The target is large ribosomal subunit protein uL3 from Chlamydia felis.

Target sequence: MRSQLSLMGKKEGMIHVFDKDGNLVACSVISMSPNVVSQIKVDSTDGYNAIQMGADEISVPEKTLQKRVNKPILGHFKKSGSRVFRTLKEVRVSEDAVNEASLGSEFGLEVFEDVSSVDISGVSKGKGFQGVMKKFGFRGGPKTHGSGFHRHAGSIGMRSTPGRCFPGSKRPSHMGAVNVTIKNLEVIKIDLEKKVLLVKGAIPGPRGSVVVVRRSSRAKA

Starting minibinder sequence: DNERVNRDAQEFVRRLYRRFLQDLEEQEDEDEDEEEEEEREERIFREFVDDLREGYEEEFDLTEEQREFIGFFIDLTIDVQEEQAPEFLRRRRQ

Backbone model:
Amino acid sequence: MRSQLSLMGKKEGMIHVFDKDGNLVACSVISMSPNVVSQIKVDSTDGYNAIQMGADEISVPEKTLQKRVNKPILGHFKKSGSRVFRTLKEVRVSEDAVNEASLGSEFGLEVFEDVSSVDISGVSKGKGFQGVMKKFGFRGGPKTHGSGFHRHAGSIGMRSTPGRCFPGSKRPSHMGAVNVTIKNLEVIKIDLEKKVLLVKGAIPGPRGSVVVVRRSSRAKA
Amino acid sequence: DNERVNRDAQEFVRRLYRRFLQDLEEQEDEDEDEEEEEEREERIFREFVDDLREGYEEEFDLTEEQREFIGFFIDLTIDVQEEQAPEFLRRRRQ
């Protein structure tokens, strides 16, 4: 199970260290609070096997939670039994791993202690919304009038313009953001007490952004 | 803000590293035996670590929050350097 997990961490910054040969190398610092199993998906019920992990728990009163999260997210956490997380990520895993999983189980950097390299994914700064508008020919300017849905037949996702906001979707999740994965980053140090991972080189995203860490599939000694 | 402070701290670390290398070279003494050479190298390394640990407060005008932020990165730097130093010094003597 541990070998299949991808865990969420936070990009903290960089340090410089010399290596054993005297070369000064830059290392990225990743902090990782415990990732908590928030939901377990099984093939028989959900059509696939996966573990949903939560990170960066929100520990405020329920009344304040209603102000900080929208209702669908609150409903999800009430069903799972109480804990609210700022970030959720689902990881596809084997059936055996799903059967071993328990809600509320915590995983941290200990899952990476036995590997020499990791893959790290993050969201980099993109080019902004302009690039998407040019590509799809979006006319800009949202509209609330009429039945923009009359234009929804056929390839609506490609030319969806109810006209109320920028193209593509009501959720402009791709406005200037690109998901990038850097593979086979050398692990320099894991500090379980400070809950930090040091990797050689740069990782995607700005300081403070969420990164996803996974064991490299081709880690050779 | 914190990103700038991190960059400045990294430049500080690079300067101390260059001084450390310079001290290793300038203080070489061909009349030392192997044990004396190792003791000198350890002393110079300790000075480098002490400068890392304490010197950044003199280098920068930091708020208490910034001090804790920088201290976190400096502590990590020291931890890594203490792990690497024995092999680094051994290879340098070769």
């Amino acid at each position: 199970m541990r070998s299949q997990l991808s865990l969420m961490g936070k990009k903290e910054g960089m340090i410089h260290v010399f290596d054993k040969d005297g070369n000064l190398v830059a290392c990225s610092v990743i902090s990782m609070s415990p990732n908590v199993v928030s939901q377990i998906k099984v093939d028989s019920t959900d059509g696939y096997n996966a573990i949903q992990m939560g990170a960066d728990e929100i520990s405020v009163p329920e009344k304040t939670l209603q102000k900080r999260v929208n209702k669908p997210i609150l409903g999800h956490f009430k069903k799972s039994g109480s804990r609210v997380f700022r970030t959720l990520k689902e990881v596809r895993v084997s059936e055996d791993a799903v059967n071993e999983a328990s809600l509320g189980s915590e995983f941290g950097l200990e899952v990476f202690e036995d590997v020499s390299s990791v893959d790290i994914s993050g969201v980099s700064k993109g080019k902004g919304f302009q690039g998407v508008m040019k590509k799809f020919g979006f006319r800009g300017g949202p509209k609330t009038h009429g039945s923009g849905f009359h234009r929804h037949a056929g390839s609506i996702g490609m030319r969806s313009t109810p006209g109320r906001c920028f193209p593509g979707s009501k959720r402009p999740s791709h406005m200037g953001a690109v998901n990038v994965t850097i593979k086979n980053l050398e692990v320099i140090k894991i500090d379980l007490e400070k809950k930090v991972l040091l990797v050689k080189g740069a990782i995607p995203g700005p300081r403070g952004s969420v990164v996803v860490v996974r064991r490299s599939s081709r880690a050779k000694a | 803000d914190n990103e700038r402070v991190n960059r400045d701290a990294q430049e500080f670390v690079r300067r101390l590293y260059r001084r450390f290398l310079q001290d290793l070279e300038e203080q070489e003494d061909e009349d030392e035996d192997e044990e004396e050479e190792e003791e000198r190298e350890e002393r110079i390394f300790r000075e480098f670590v002490d400068d890392l640990r304490e010197g950044y407060e003199e280098e920068f005008d930091l708020t208490e929050e910034q001090r804790e932020f920088i201290g976190f990165f400096i502590d990590l730097t020291i931890d890594v350097q203490e792990e690497q130093a024995p092999e680094f010094l051994r290879r340098r003597r070769q």

All structures and binding changes here are computed predictions, not laboratory measurements.

Adding V to L at position 49 and F to L at position 73 to the binder should make binding slightly tighter. Position 49, in helix 2, has no stable target contact either way. In helix 3, F73 lies against the target's E12, G13, I15 and V29, while the smaller leucine keeps only I15. The binder's N2 also reaches target R207, but these contacts do not clearly explain the gain. This variant becomes the parent, the best design so far and the base for further mutations.

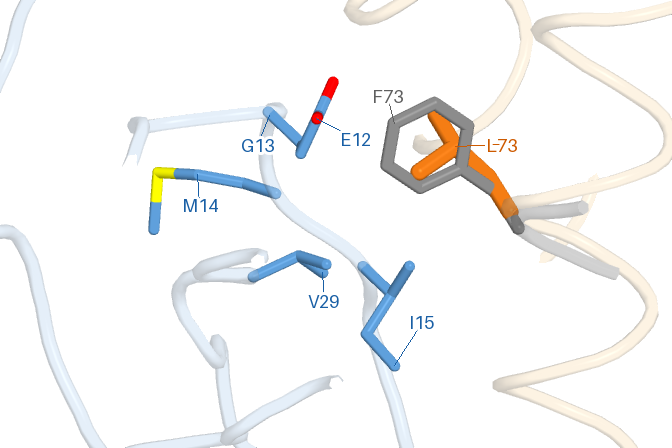
F to L at position 73, with the old side chain gray, the new one orange, and target E12, G13, M14, I15 and V29 blue. These views use one predicted model apiece and draw its polar contacts as dashes; only those that persist from model to model count as bonds in the text.

With D to M at position 79 and R to Q at position 91, predicted binding strength is lower than the parent's. Methionine rests against target K189 and D191 but gives up a salt bridge to K194, and glutamine gives up one to target D21. Losing these charge pairs probably outweighs the relief of removing an acid from beside D191.

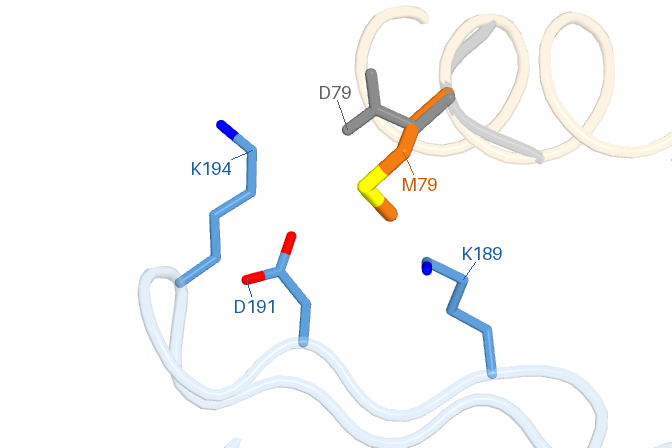
D to M at position 79, with target K189, D191 and K194.

For F to Q at position 69 with D to N at position 79, predicted affinity is greatly diminished. In the parent, F69 leans on target R207 and D79 pairs with target K194. Neutral amides supply neither an aromatic face nor a charge, which may matter, but the variant's placement is too uncertain to read its contacts.

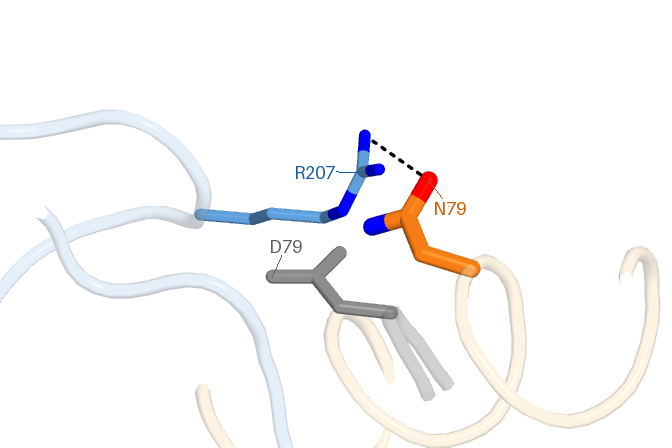
D to N at position 79, with target R207 and the parent overlaid on the variant's pose.

Introducing N to F at position 6 and Q to L at position 10 should weaken binding. In helix 1, N6 hydrogen bonds to the backbone of target M14, and Q10 to target H16. Their replacements offer only nonpolar contact, F6 with target R207 and L10 with target I15 and H16. Either lost bond could contribute.

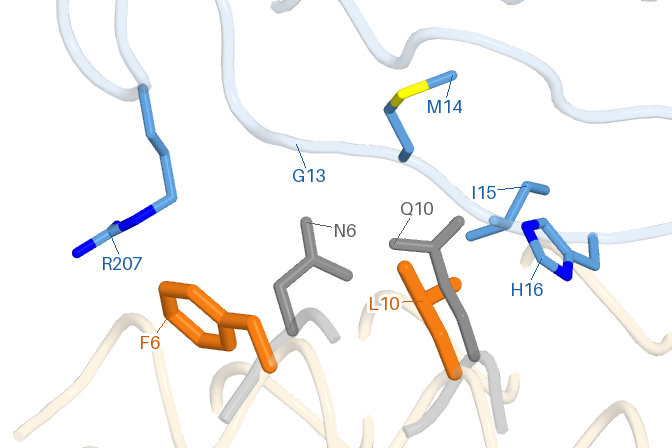
N to F at position 6 and Q to L at position 10, with target M14, I15, H16 and R207.

Modelled binding for the variant with T to F at position 77 and F to V at position 88 is far weaker than the parent's. T77 only grazes target I15, H16 and V17, while F88 covers target F18, K20, D21 and G22. No reliable arrangement emerges for the variant, so crowding at 77 and lost coverage at 88 are only possible explanations.

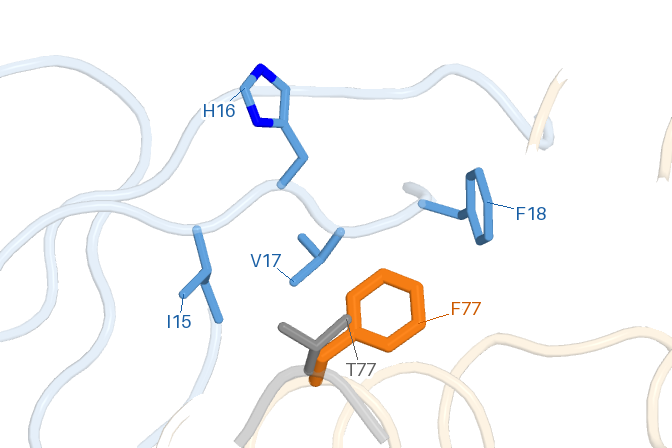
T to F at position 77, with target I15, H16, V17 and F18.

With Q to Y at position 81 and R to E at position 91, expected affinity is diminished. Tyrosine keeps contact with target V17 and F18, adds H16, and hydrogen bonds to the backbone of H16 instead of F18. Glutamate at 91 loses the salt bridge to target D21. That charge reversal is a plausible cause, though it is not tested alone.

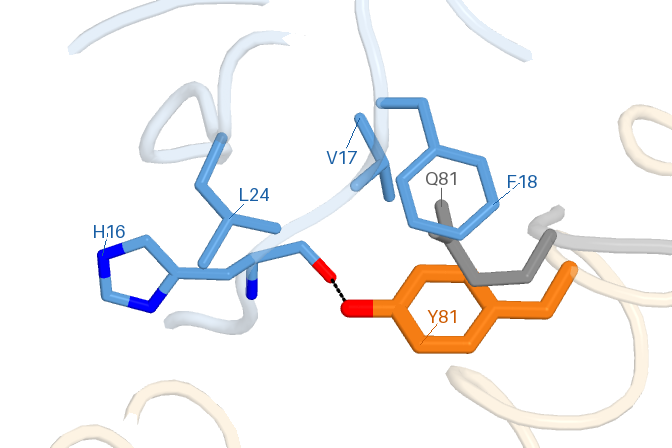
Q to Y at position 81, with target H16, V17, F18 and L24.

Adding F to L at position 72 and E to D at position 87 should make binding much weaker. The F72 ring sits against target E12, V29 and V196, whereas leucine merely brushes K194. The shorter acid at 87 almost loses touch with target K20. Both replacements seem too short to reach the original partners well.

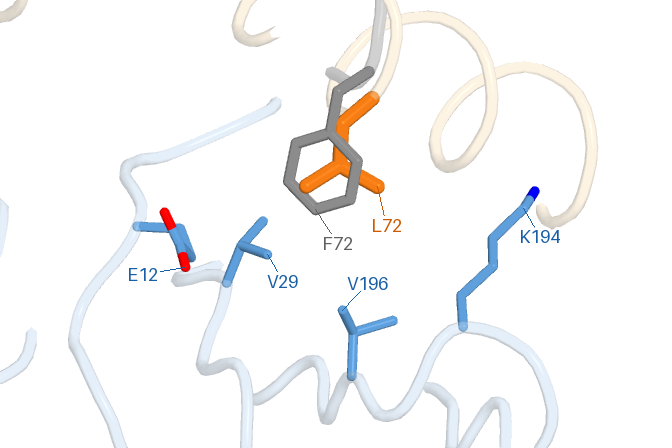
F to L at position 72, with target E12, V29, K194 and V196.

Predicted binding strength falls below the parent's with N to D at position 2 and F to L at position 20. D2 gains a salt bridge to target R207, and L20 still meets target F18. Elsewhere, however, the binder's V80 loses target K189, and its Q84 and F88 lose target K20. A new charge pair may not repay a looser fit along helix 3.

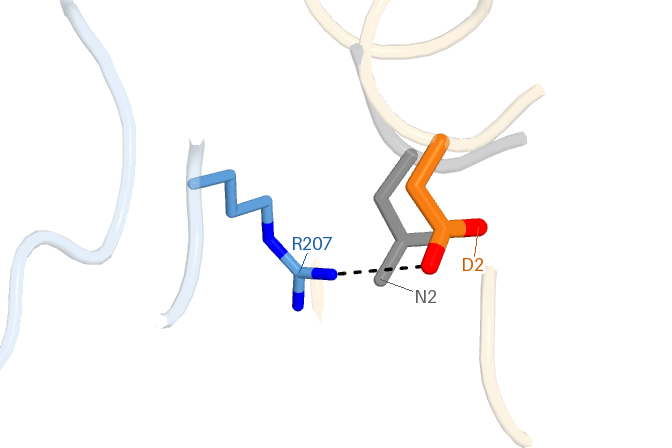
N to D at position 2, with target R207 and the parent overlaid on the variant's pose.

For Q to L at position 10 with F to R at position 69, computed affinity is reduced. L10 touches target M14, I15 and H16 but cannot hydrogen bond through its side chain, and the binder's R14 loses H16. R69 pairs with target E12 yet sits near the target's positive K10 and R207, so repulsion may offset the new bridge.

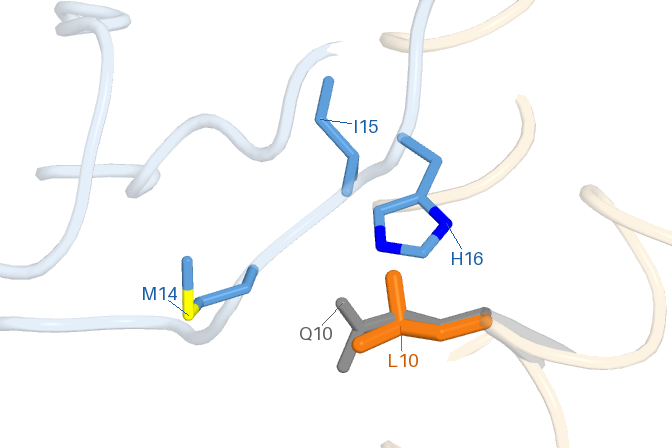
Q to L at position 10, with target M14, I15 and H16.

Combining F to L at position 72 with Q to N at position 81 should loosen binding. Asparagine preserves the contacts with target V17 and F18, including the backbone hydrogen bond. L72 again gives up target E12 and V29 and scarcely reaches V196. Both variants carrying it fare poorly, which suggests that this patch suits the larger ring.

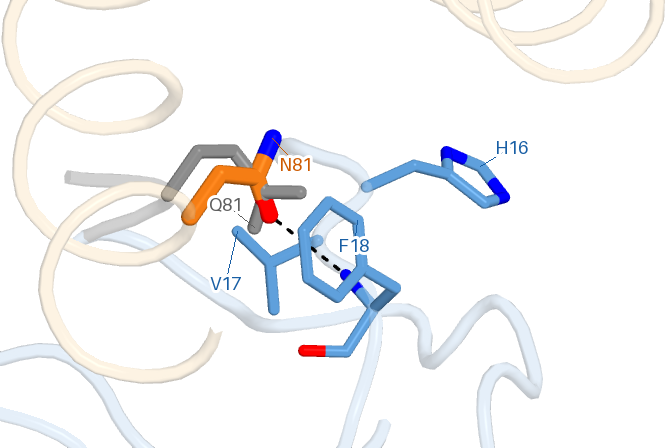
Q to N at position 81, with target H16, V17 and F18.

The variant with Y to F at position 17 and D to E at position 79 has lower predicted binding strength than the parent. F17 still lies against target F18 and L24, but lacks the hydroxyl that bonds to the backbone of G22. E79 keeps the salt bridge to target K194 and remains near D191. The missing hydroxyl is a reasonable suspect, although the longer acid may also fit less well.

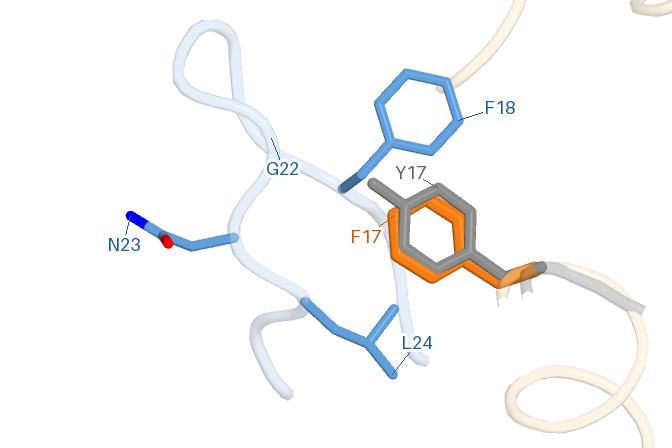
Y to F at position 17, with target F18, G22, N23 and L24.

With N to L at position 2 and D to E at position 75, predicted affinity is improved. Leucine keeps the contact with target R207, and the binder's neighboring E3 gains a hydrogen bond to that residue's backbone. D75 hardly reaches target K194, whereas glutamate, one carbon longer, forms a salt bridge. Either mutation could account for the gain, and both pass into the new parent.

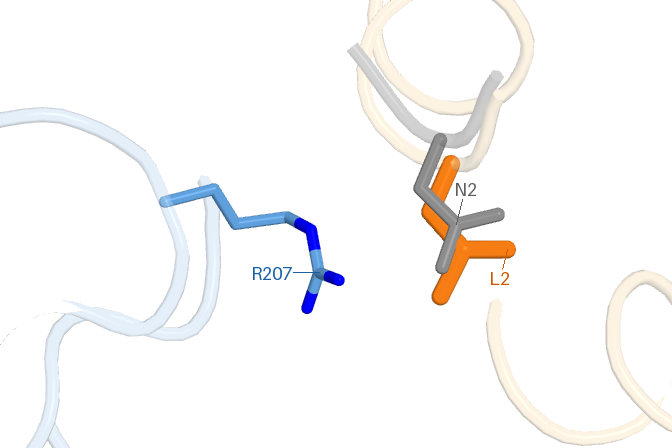
N to L at position 2, with target R207.

Adding Q to R at position 84 and F to Q at position 88 should weaken binding greatly. Residue 84 leaves target K20 for I188. Residue 88, which spans target F18, K20, D21 and G22 in the parent, keeps only K20. The binder shifts and its N-terminal end meets target F138, hinting that the original residues help hold it in place.

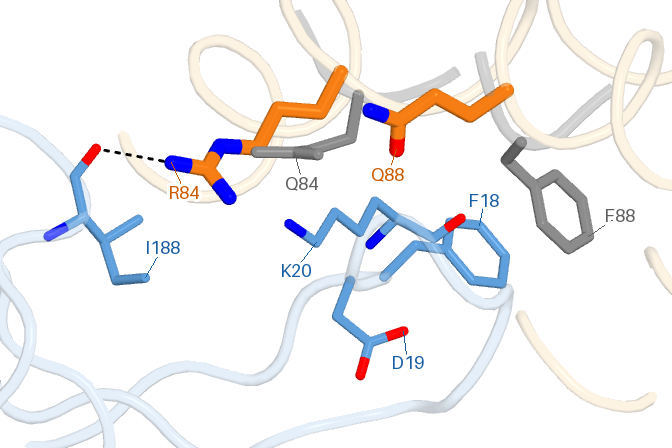
Q to R at position 84 and F to Q at position 88, with target F18, D19, K20 and I188 and the parent overlaid on the variant's pose.

Modelled binding strength is slightly higher than the parent's with Q to L at position 10 and Q to Y at position 81. L10 trades a hydrogen bond to target H16 for added contact with I15. Y81 spreads over target H16, V17 and F18 and bonds to the H16 backbone, while the binder's Q84 takes over the bond to the F18 backbone. This variant becomes the parent. Each mutation appears earlier in a losing variant, so those losses may reflect the accompanying mutations or the different parent.

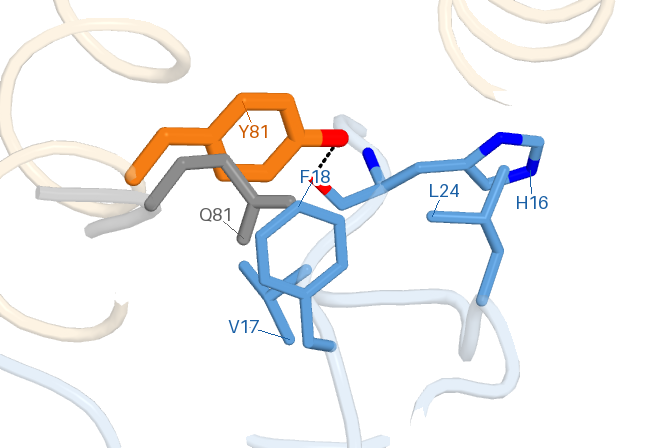
Q to Y at position 81, with target H16, V17, F18 and L24.

For L to I at position 73 with Y to M at position 81, predicted affinity is roughly retained. Isoleucine meets target I15 as leucine does. Methionine keeps only target F18 and loses the backbone hydrogen bond, so the local contacts do not explain the even result. The parent stays.

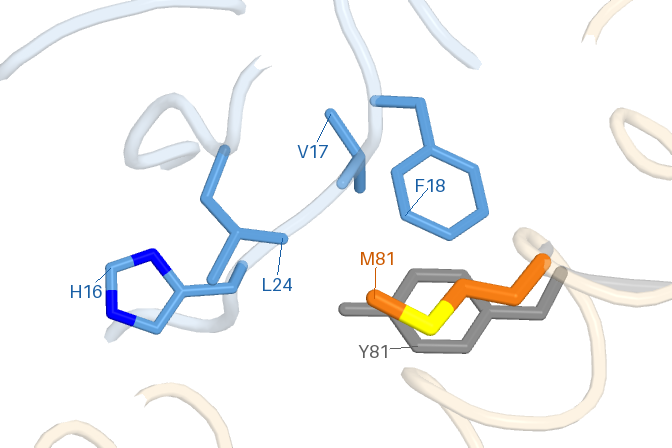
Y to M at position 81, with target H16, V17, F18 and L24.

The best design overall is this parent, which differs from the start by L2, L10, L49, L73, E75 and Y81. Its interface is modelled with confidence, and it is predicted to bind far better than the starting design.

Final sequence: DLERVNRDALEFVRRLYRRFLQDLEEQEDEDEDEEEEEEREERIFREFLDDLREGYEEEFDLTEEQREFIGFLIELTIDVYEEQAPEFLRRRRQ

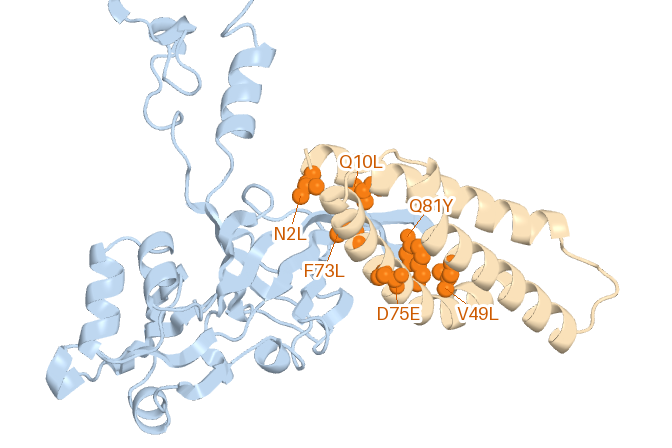
The final complex, with the target pale blue, the binder pale orange, and side chains that differ from the start as orange spheres.

The predictions favor a binder whose helices 1 and 3 cover the target strand from E12 to F18 and its neighbors, combining nonpolar contact with hydrogen bonds to the target's backbone. On helix 1, that means L2 beside target R207, N6 bonding to target M14, and Y17 bonding to target G22. Leucine at 10 is favored when paired with tyrosine at 81, though methionine at 81 is tolerated alongside isoleucine at 73.

On helix 3, the predictions favor aromatic rings at 69, 72 and 88, an aliphatic side chain at 73, and glutamine at 84. The unmutated L76 and V80 add nonpolar contact. Acids suit the target's lysines: binder D79 pairs with K194 and binder E83 with K189, while the bridge from E75 is not evident in the final complex.

Because the mutations come in pairs, the warnings are inferences. The predictions disfavor variants that replace the helix 3 rings at 69, 72 or 88, remove the hydrogen bonding groups at 6 or 17, or replace D79 or R91, even when a new contact appears in exchange.